A tryptophan, the only aromatic residue of the site, sits in a loop beside an otherwise helical patch on the target, a flavin reductase from Micromonospora coxensis. The binder is a nanobody. All structures and outcomes here are computed, so read every effect on binding as a prediction.

Target: MVSGHLPRRPSWACRGCAEPWPCPAYRRRLRPAQQPLAVVVLTTQAVDAIRDLAEPPERVLRRFLWFTPLTEADCLAVLRSTGHA

Starting nanobody: QVQLQESGGGLVQAGDSLRLSCAASGRTFNIHFMGWFRQAPGKEREFVAGIIFFIGTTHYADFVKGRFTISRDNVKNTVYLQMNSLKPEDTAVYYCAALSSAYSSDDENYFDYWGQGTQVTVSS

Co-folded model of the target and the binder:
């Protein structure tokens, strides 16, 4: 059984393939039925990653959420909740 | 440090409605998400519905198809699952879950806190 793809803090690299999380393997395997749960998990991960990474918060949010059905307004609301307007 | 208590389960007939409640107590200020999962006998636990606290959005599994509605009472740290048009296939133990951390290195379980579950049985 191949190791699962999970993020490693504080680097946010994938434990399985070392690519930046959310890694390509994770994104490719995400089925539509799993998307509601994935949105929940990825949004909370993005908030944590903003604290860990030395990158602009908007860039972190794009990295974590670009492939999800969240709207631009949803992403802006996440940014504001972190204190980065 | 967070306790989740479900209530509202029971035995109903197909077509009926039920409202489940989940009250969170303890150190609730770090909760990012609350939601519901269910598990029928012999099946894997599956996501039903959830609320992302940061943005207030609600999310549903495809099988819900508009029959269930999740809501939150921000003052009481309580989430509700209104289940309408219940079917025998909805028979399961329903678990409340909360997330204060984005992941765990030890398993595929992404949630920090779980309730004990409440049984919902829908007879035909």
């Amino acid at each position: 059984m191949v190791s699962g793809h999970l993020p490693r803090r504080p680097s946010w690299a994938c434990r399985g393939c070392a690519e930046p999380w959310p890694c390509p393997a994770y994104r490719r395997r995400l089925r539509p039925a799993q998307q509601p749960l994935a949105v929940v998990v990825l949004t909370t991960q993005a908030v944590d990653a903003i604290r860990d990474l030395a990158e602009p918060p908007e860039r972190v949010l794009r990295r974590f959420l670009w492939f999800t059905p969240l709207t631009e307004a949803d992403c802006l609301a996440v940014l504001r909740s972190t204190g980065h307007a | 440090q967070v306790q989740l208590q479900e209530s509202g389960g029971g035995l109903v007939q197909a077509g009926d409605s039920l409202r489940l409640s989940c009250a969170a107590s303890g150190r609730t200020f770090n909760i990012h998400f609350m939601g519901w999962f269910r598990q029928a006998p012999g099946k894997e636990r599956e996501f039903v519905a959830g609320i992302i606290f940061f943005i207030g959005t609600t999310h549903y599994a495809d099988f819900v198809k508009g029959r269930f509605t999740i809501s939150r009472d921000n003052v009481k740290n309580t989430v509700y699952l209104q289940m309408n048009s219940l079917k025998p296939e909805d028979t399961a133990v329903y678990y409340c879950a909360a997330l204060s951390s984005a992941y765990s290195s030890d398993d595929e379980n992404y949630f920090d806190y779980w309730g004990q579950g409440t049984q919902v049985t829908v007879s035909s």

Numbering runs sequentially along each chain, without an antibody scheme. Every swap is in the binder, and each variant is compared with the reference, the best design so far. The starting design is the first reference, and it has no reliable pose on the target.

## I52F and D107R

Q: Neither I52 in CDR2 nor D107 in CDR3 has a known partner. What would you expect from I52F with D107R?

A: Expect weaker binding, and the reference stays. The pose remains uncertain, and the added ring cannot be judged apart from the charge reversal.

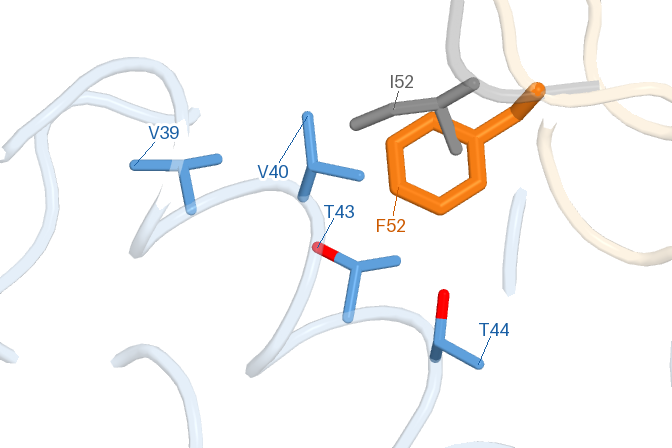
I52F near target V39, V40, T43 and T44, with the old side chain gray, the new one orange and target residues blue. Throughout, dashed lines are the polar contacts of just the one model drawn; a bond that most other predictions lack is treated as absent in the text.

## F54L

Q: The contacts of F54 in CDR2 are unresolved. Does F54L strengthen or weaken the modelled complex?

A: It does neither and is not kept. No pose emerges to show what the ring contributes.

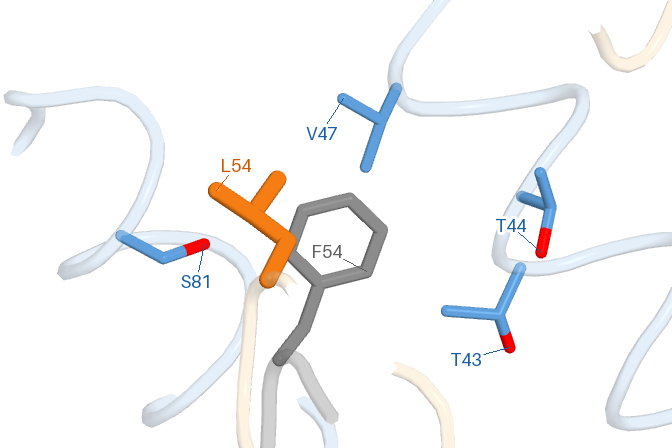
F54L beside target T43, T44, V47 and S81.

## S104D

Q: S104 in CDR3 has no established contact. Does S104D strengthen the predicted hold on the target?

A: No, predicted binding gets weaker, so serine stays. Without a dependable pose, the cause is unclear.

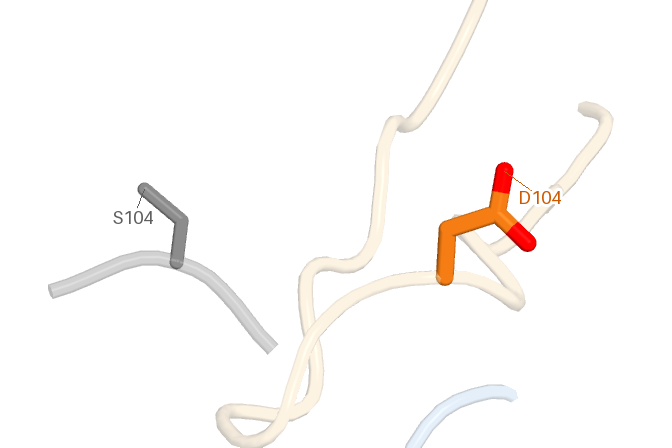
S104D, with the old binder laid onto the new pose and no target residue near enough to draw.

## F54P

Q: Binder F54 is still unplaced. Is F54P a predicted gain in affinity?

A: No, predicted affinity is about unchanged, and the reference stands. Proline restricts the backbone, yet the docking stays unsettled.

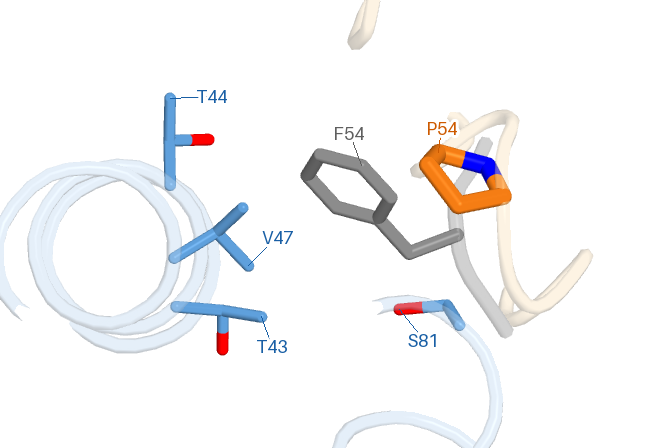
F54P near target T43, T44, V47 and S81.

## A102G and S104D

Q: A102, like S104, is a CDR3 residue without known partners. Does A102G with S104D affect predicted binding?

A: It doesn't appear to, and neither swap is kept. Since S104D alone fares worse, a flexible glycine may offset its cost, though no reliable pose supports this.

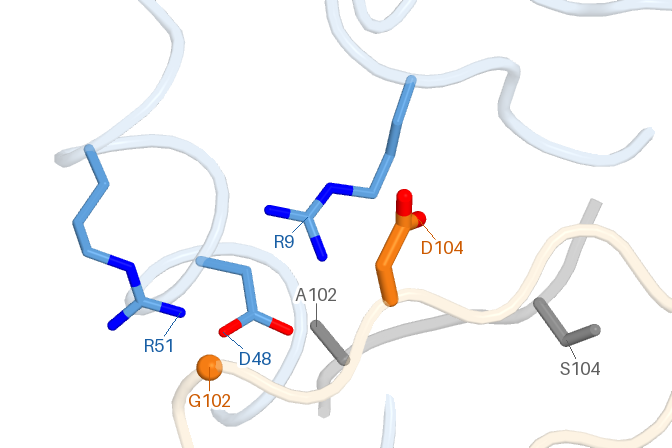
A102G and S104D with target R9, D48 and R51, the old binder overlaid on the new pose.

## I52N

Q: What would you expect from I52N, which makes this unplaced CDR2 residue polar?

A: Expect weaker binding; isoleucine remains. The pose is still unclear, but the position may prefer a hydrophobic side chain.

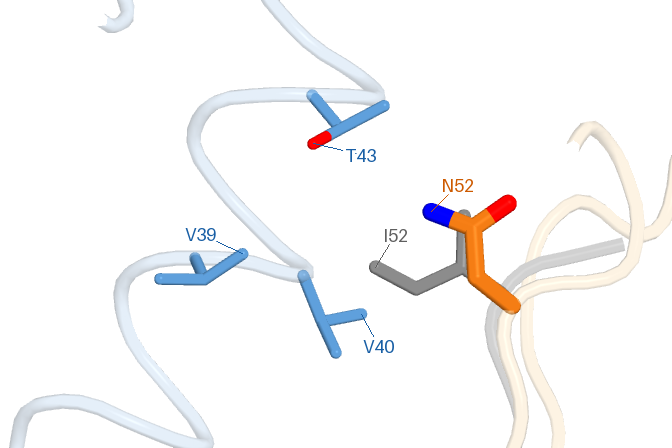
I52N beside target V39, V40 and T43.

## F54Y

Q: F54Y adds a hydroxyl to a CDR2 ring with no assigned partner. Does it strengthen or weaken the modelled complex?

A: It does neither, so the reference holds. Y54 does settle against target T43 and V47. With leucine, proline and tyrosine all neutral, the position seems tolerant in this background.

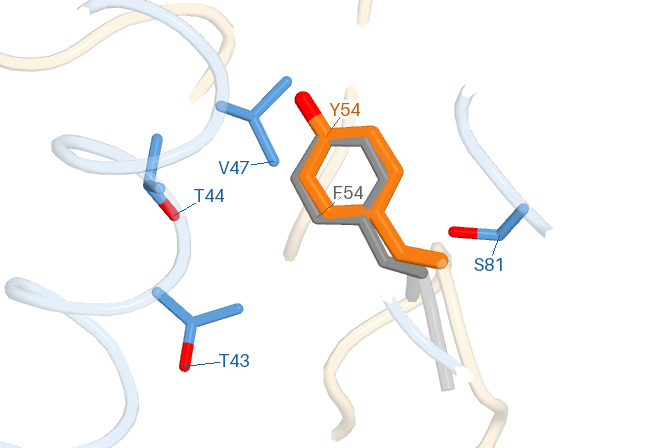
F54Y with target T43, T44, V47 and S81.

## H32Y

Q: What H32 in CDR1 touches is unknown. Does H32Y strengthen the predicted hold?

A: No, modelled binding weakens and the swap is dropped. There are no trustworthy contacts to explain why.

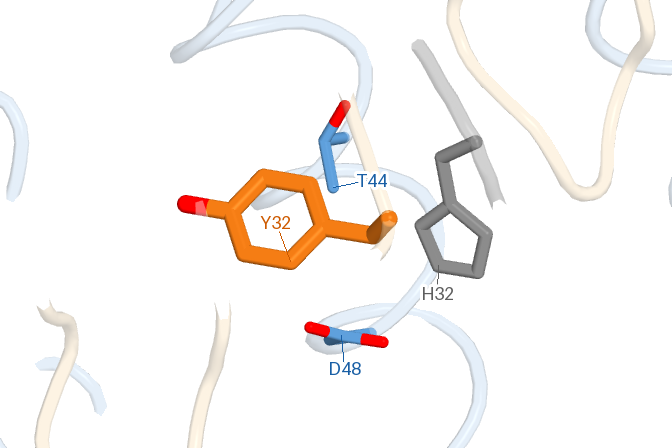
H32Y near target T44 and D48.

## I52K

Q: Is I52K, which puts a charge on the still unplaced CDR2 position, a predicted gain in affinity?

A: No, it reduces predicted affinity and is discarded. The pose is unreliable, but as with asparagine, losing hydrophobic character may be the cost.

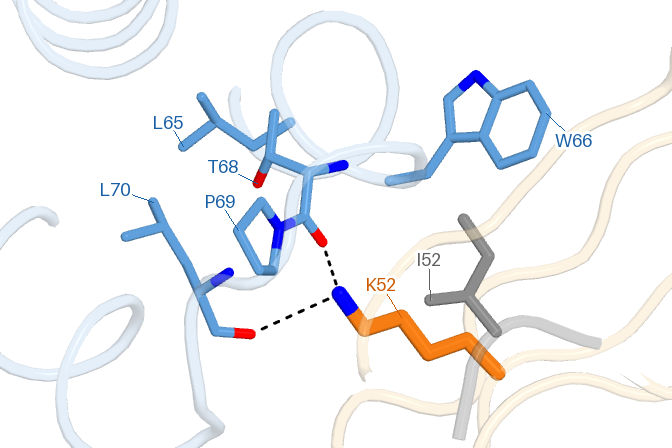
I52K with target L65, W66, T68, P69 and L70, the old binder laid onto the new pose.

## Y110F

Q: Y110 in CDR3 has no defined contacts. Does removing its hydroxyl with Y110F affect predicted binding?

A: It doesn't appear to, and tyrosine stays. Neither version docks convincingly, so this says little about the hydroxyl.

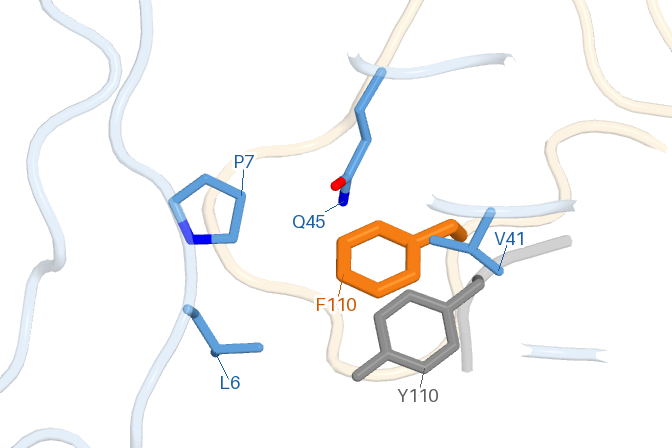
Y110F near target L6, P7, V41 and Q45.

## Y103K

Q: Y103 in CDR3 also lacks a known partner. What would you expect from Y103K?

A: Expect stronger binding, and this variant becomes the reference. K103 makes no lasting contact with the target, so contacts do not explain the gain. Perhaps losing the bulky ring lets the loop settle.

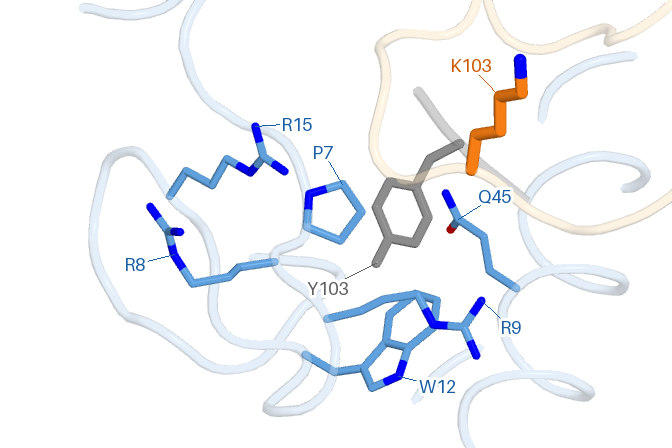
Y103K with target P7, R8, R9, W12, R15 and Q45.

## F33V and L99I

Q: In the new reference, F33 in CDR1 rests on target V40, and L99 in CDR3 on target T44. Does F33V with L99I strengthen or weaken the modelled complex?

A: It strengthens it greatly in the model, and both swaps carry forward. V33 and I99 keep the same partners, while binder Y110 gains a hydrogen bond to target D48. Compact, beta-branched side chains may seat the binder better on the helix, but neither swap can be credited alone.

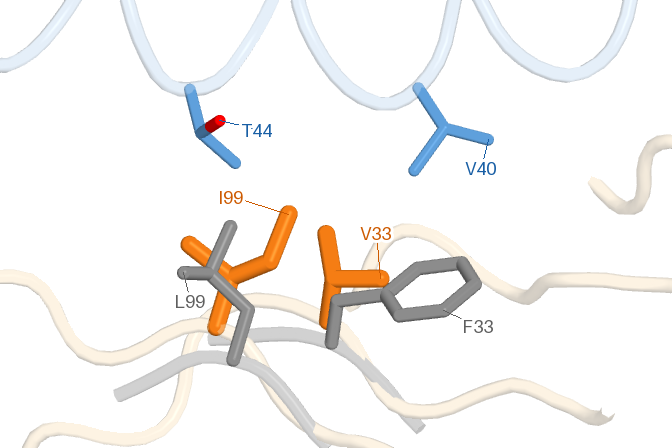
F33V and L99I against target V40 and T44.

## S101D

Q: S101 in CDR3 only grazes target D48 and R51. Does S101D strengthen the predicted hold?

A: No, predicted binding stays roughly where it was, so serine remains. D101 lies against R51 and forms a salt bridge with it. The cost of shedding water, or repulsion from nearby D48, may cancel the benefit.

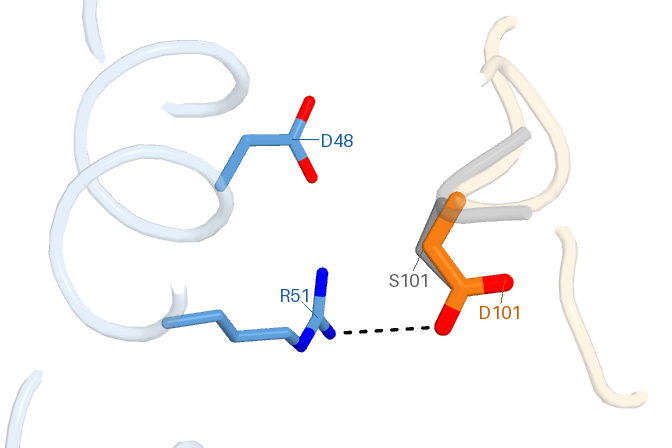
S101D near target D48 and R51.

## T57N and H59Y

Q: In CDR2, T57 brushes target D74, and H59 lies against target P36, V39 and V40. Is T57N with H59Y a predicted gain in affinity?

A: No, predicted affinity falls sharply, and both are dropped. The binder no longer docks reliably. The larger tyrosine may crowd the helix, though N57 could equally be responsible.

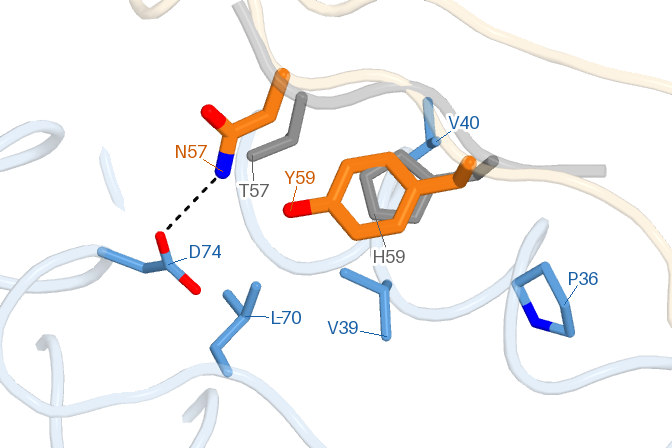
T57N and H59Y with target P36, V39, V40, L70 and D74.

## I52L

Q: I52 in CDR2 now nestles against target V40 and T43. Does I52L affect predicted binding?

A: It seems to: modelled binding improves, making this the reference. L52 keeps both partners, while binder F54 trades target S81 for T82. Leucine probably preserves the hydrophobic character that asparagine and lysine give up, with a shape that lets the loop fit better.

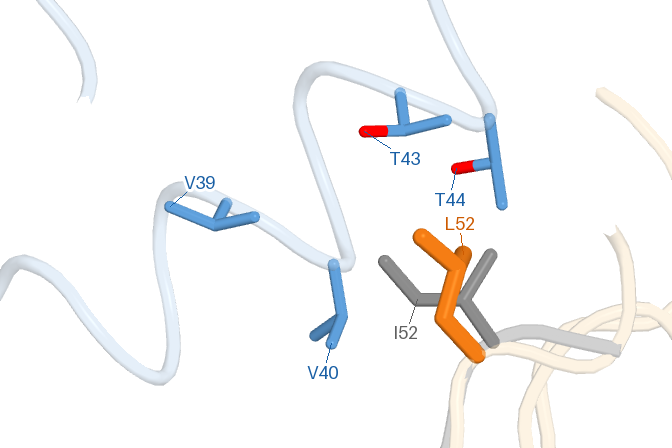
I52L beside target V39, V40, T43 and T44.

## Y110F in the current reference

Q: Y110 in CDR3 now lies across target V41, T44 and Q45 and hydrogen-bonds to D48. What would you expect from Y110F here?

A: Expect much weaker binding; tyrosine stays. F110 retains only V41, the pose shifts, and binder F54 loses target V78 and T82. The hydroxyl likely anchors this pose, which would explain why removing it matters little before the binder has settled.

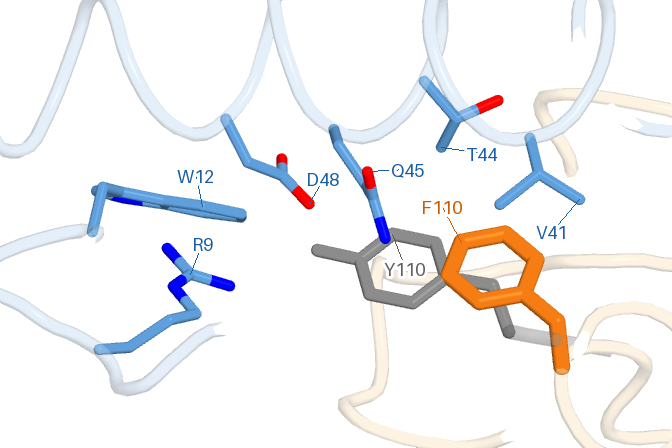
Y110F with target R9, W12, V41, T44, Q45 and D48.

## S101Q

Q: S101 in CDR3 lightly touches target D48. Does S101Q strengthen or weaken the modelled complex?

A: It weakens it in the model and is not kept. Q101 reaches target R51, but may pay for confining a longer side chain without the salt bridge that aspartate offers.

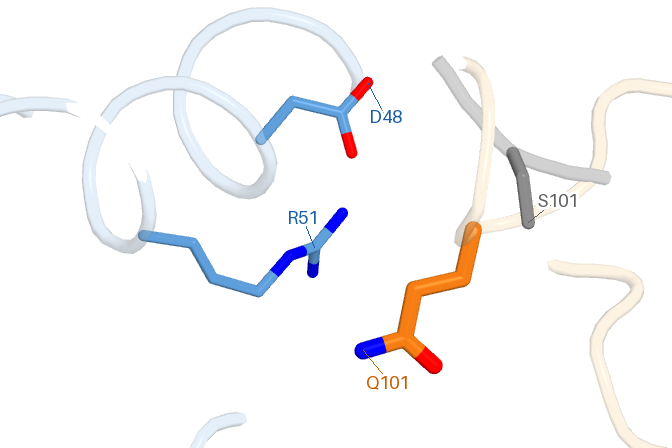
S101Q beside target D48 and R51.

## What the target wants

The best design carries F33V, I52L, L99I and Y103K. It is predicted to bind far better than the start, with moderate confidence in its interface.

Final nanobody: QVQLQESGGGLVQAGDSLRLSCAASGRTFNIHVMGWFRQAPGKEREFVAGILFFIGTTHYADFVKGRFTISRDNVKNTVYLQMNSLKPEDTAVYYCAAISSAKSSDDENYFDYWGQGTQVTVSS

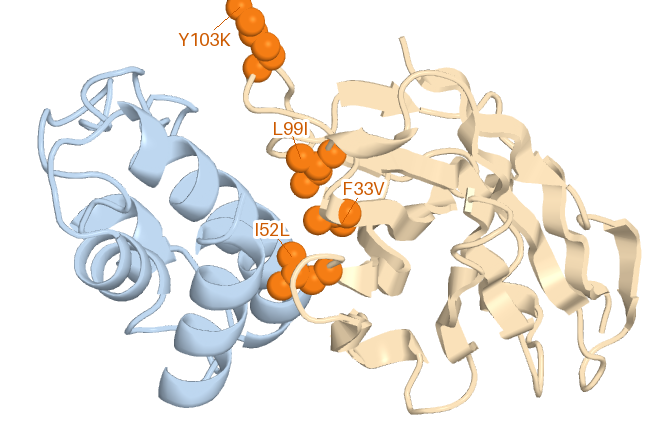
The final complex, with the target pale blue, the binder pale orange and the changed side chains as orange spheres.

The predictions favor hydrophobic cover for the target's helical face. Medium-sized aliphatic side chains suit its middle: binder V33 on target V40, L52 on V40 and T43, and I99 on V41 and T44. Binder H59 covers target P36, V39 and V40, while framework F37 and F47 join CDR3's F111 around target L37. Binder F54 spans target T43, T44, V47, V78 and T82, and I55 meets D74, A77 and V78.

The clearest polar requirement is a tyrosine at binder position 110, whose hydroxyl can bond to target D48. The backbone of binder A102 adds a hydrogen bond to target R9. Lysine is favored over tyrosine at binder position 103, and serine suffices at 101, where reaching target R51 brings no predicted gain.

The predictions argue against removing the Y110 hydroxyl, glutamine at 101, and T57N paired with H59Y. Less firmly, since the evidence comes from uncertain poses, they disfavor asparagine or lysine at 52, I52F paired with D107R, H32Y, and S104D alone.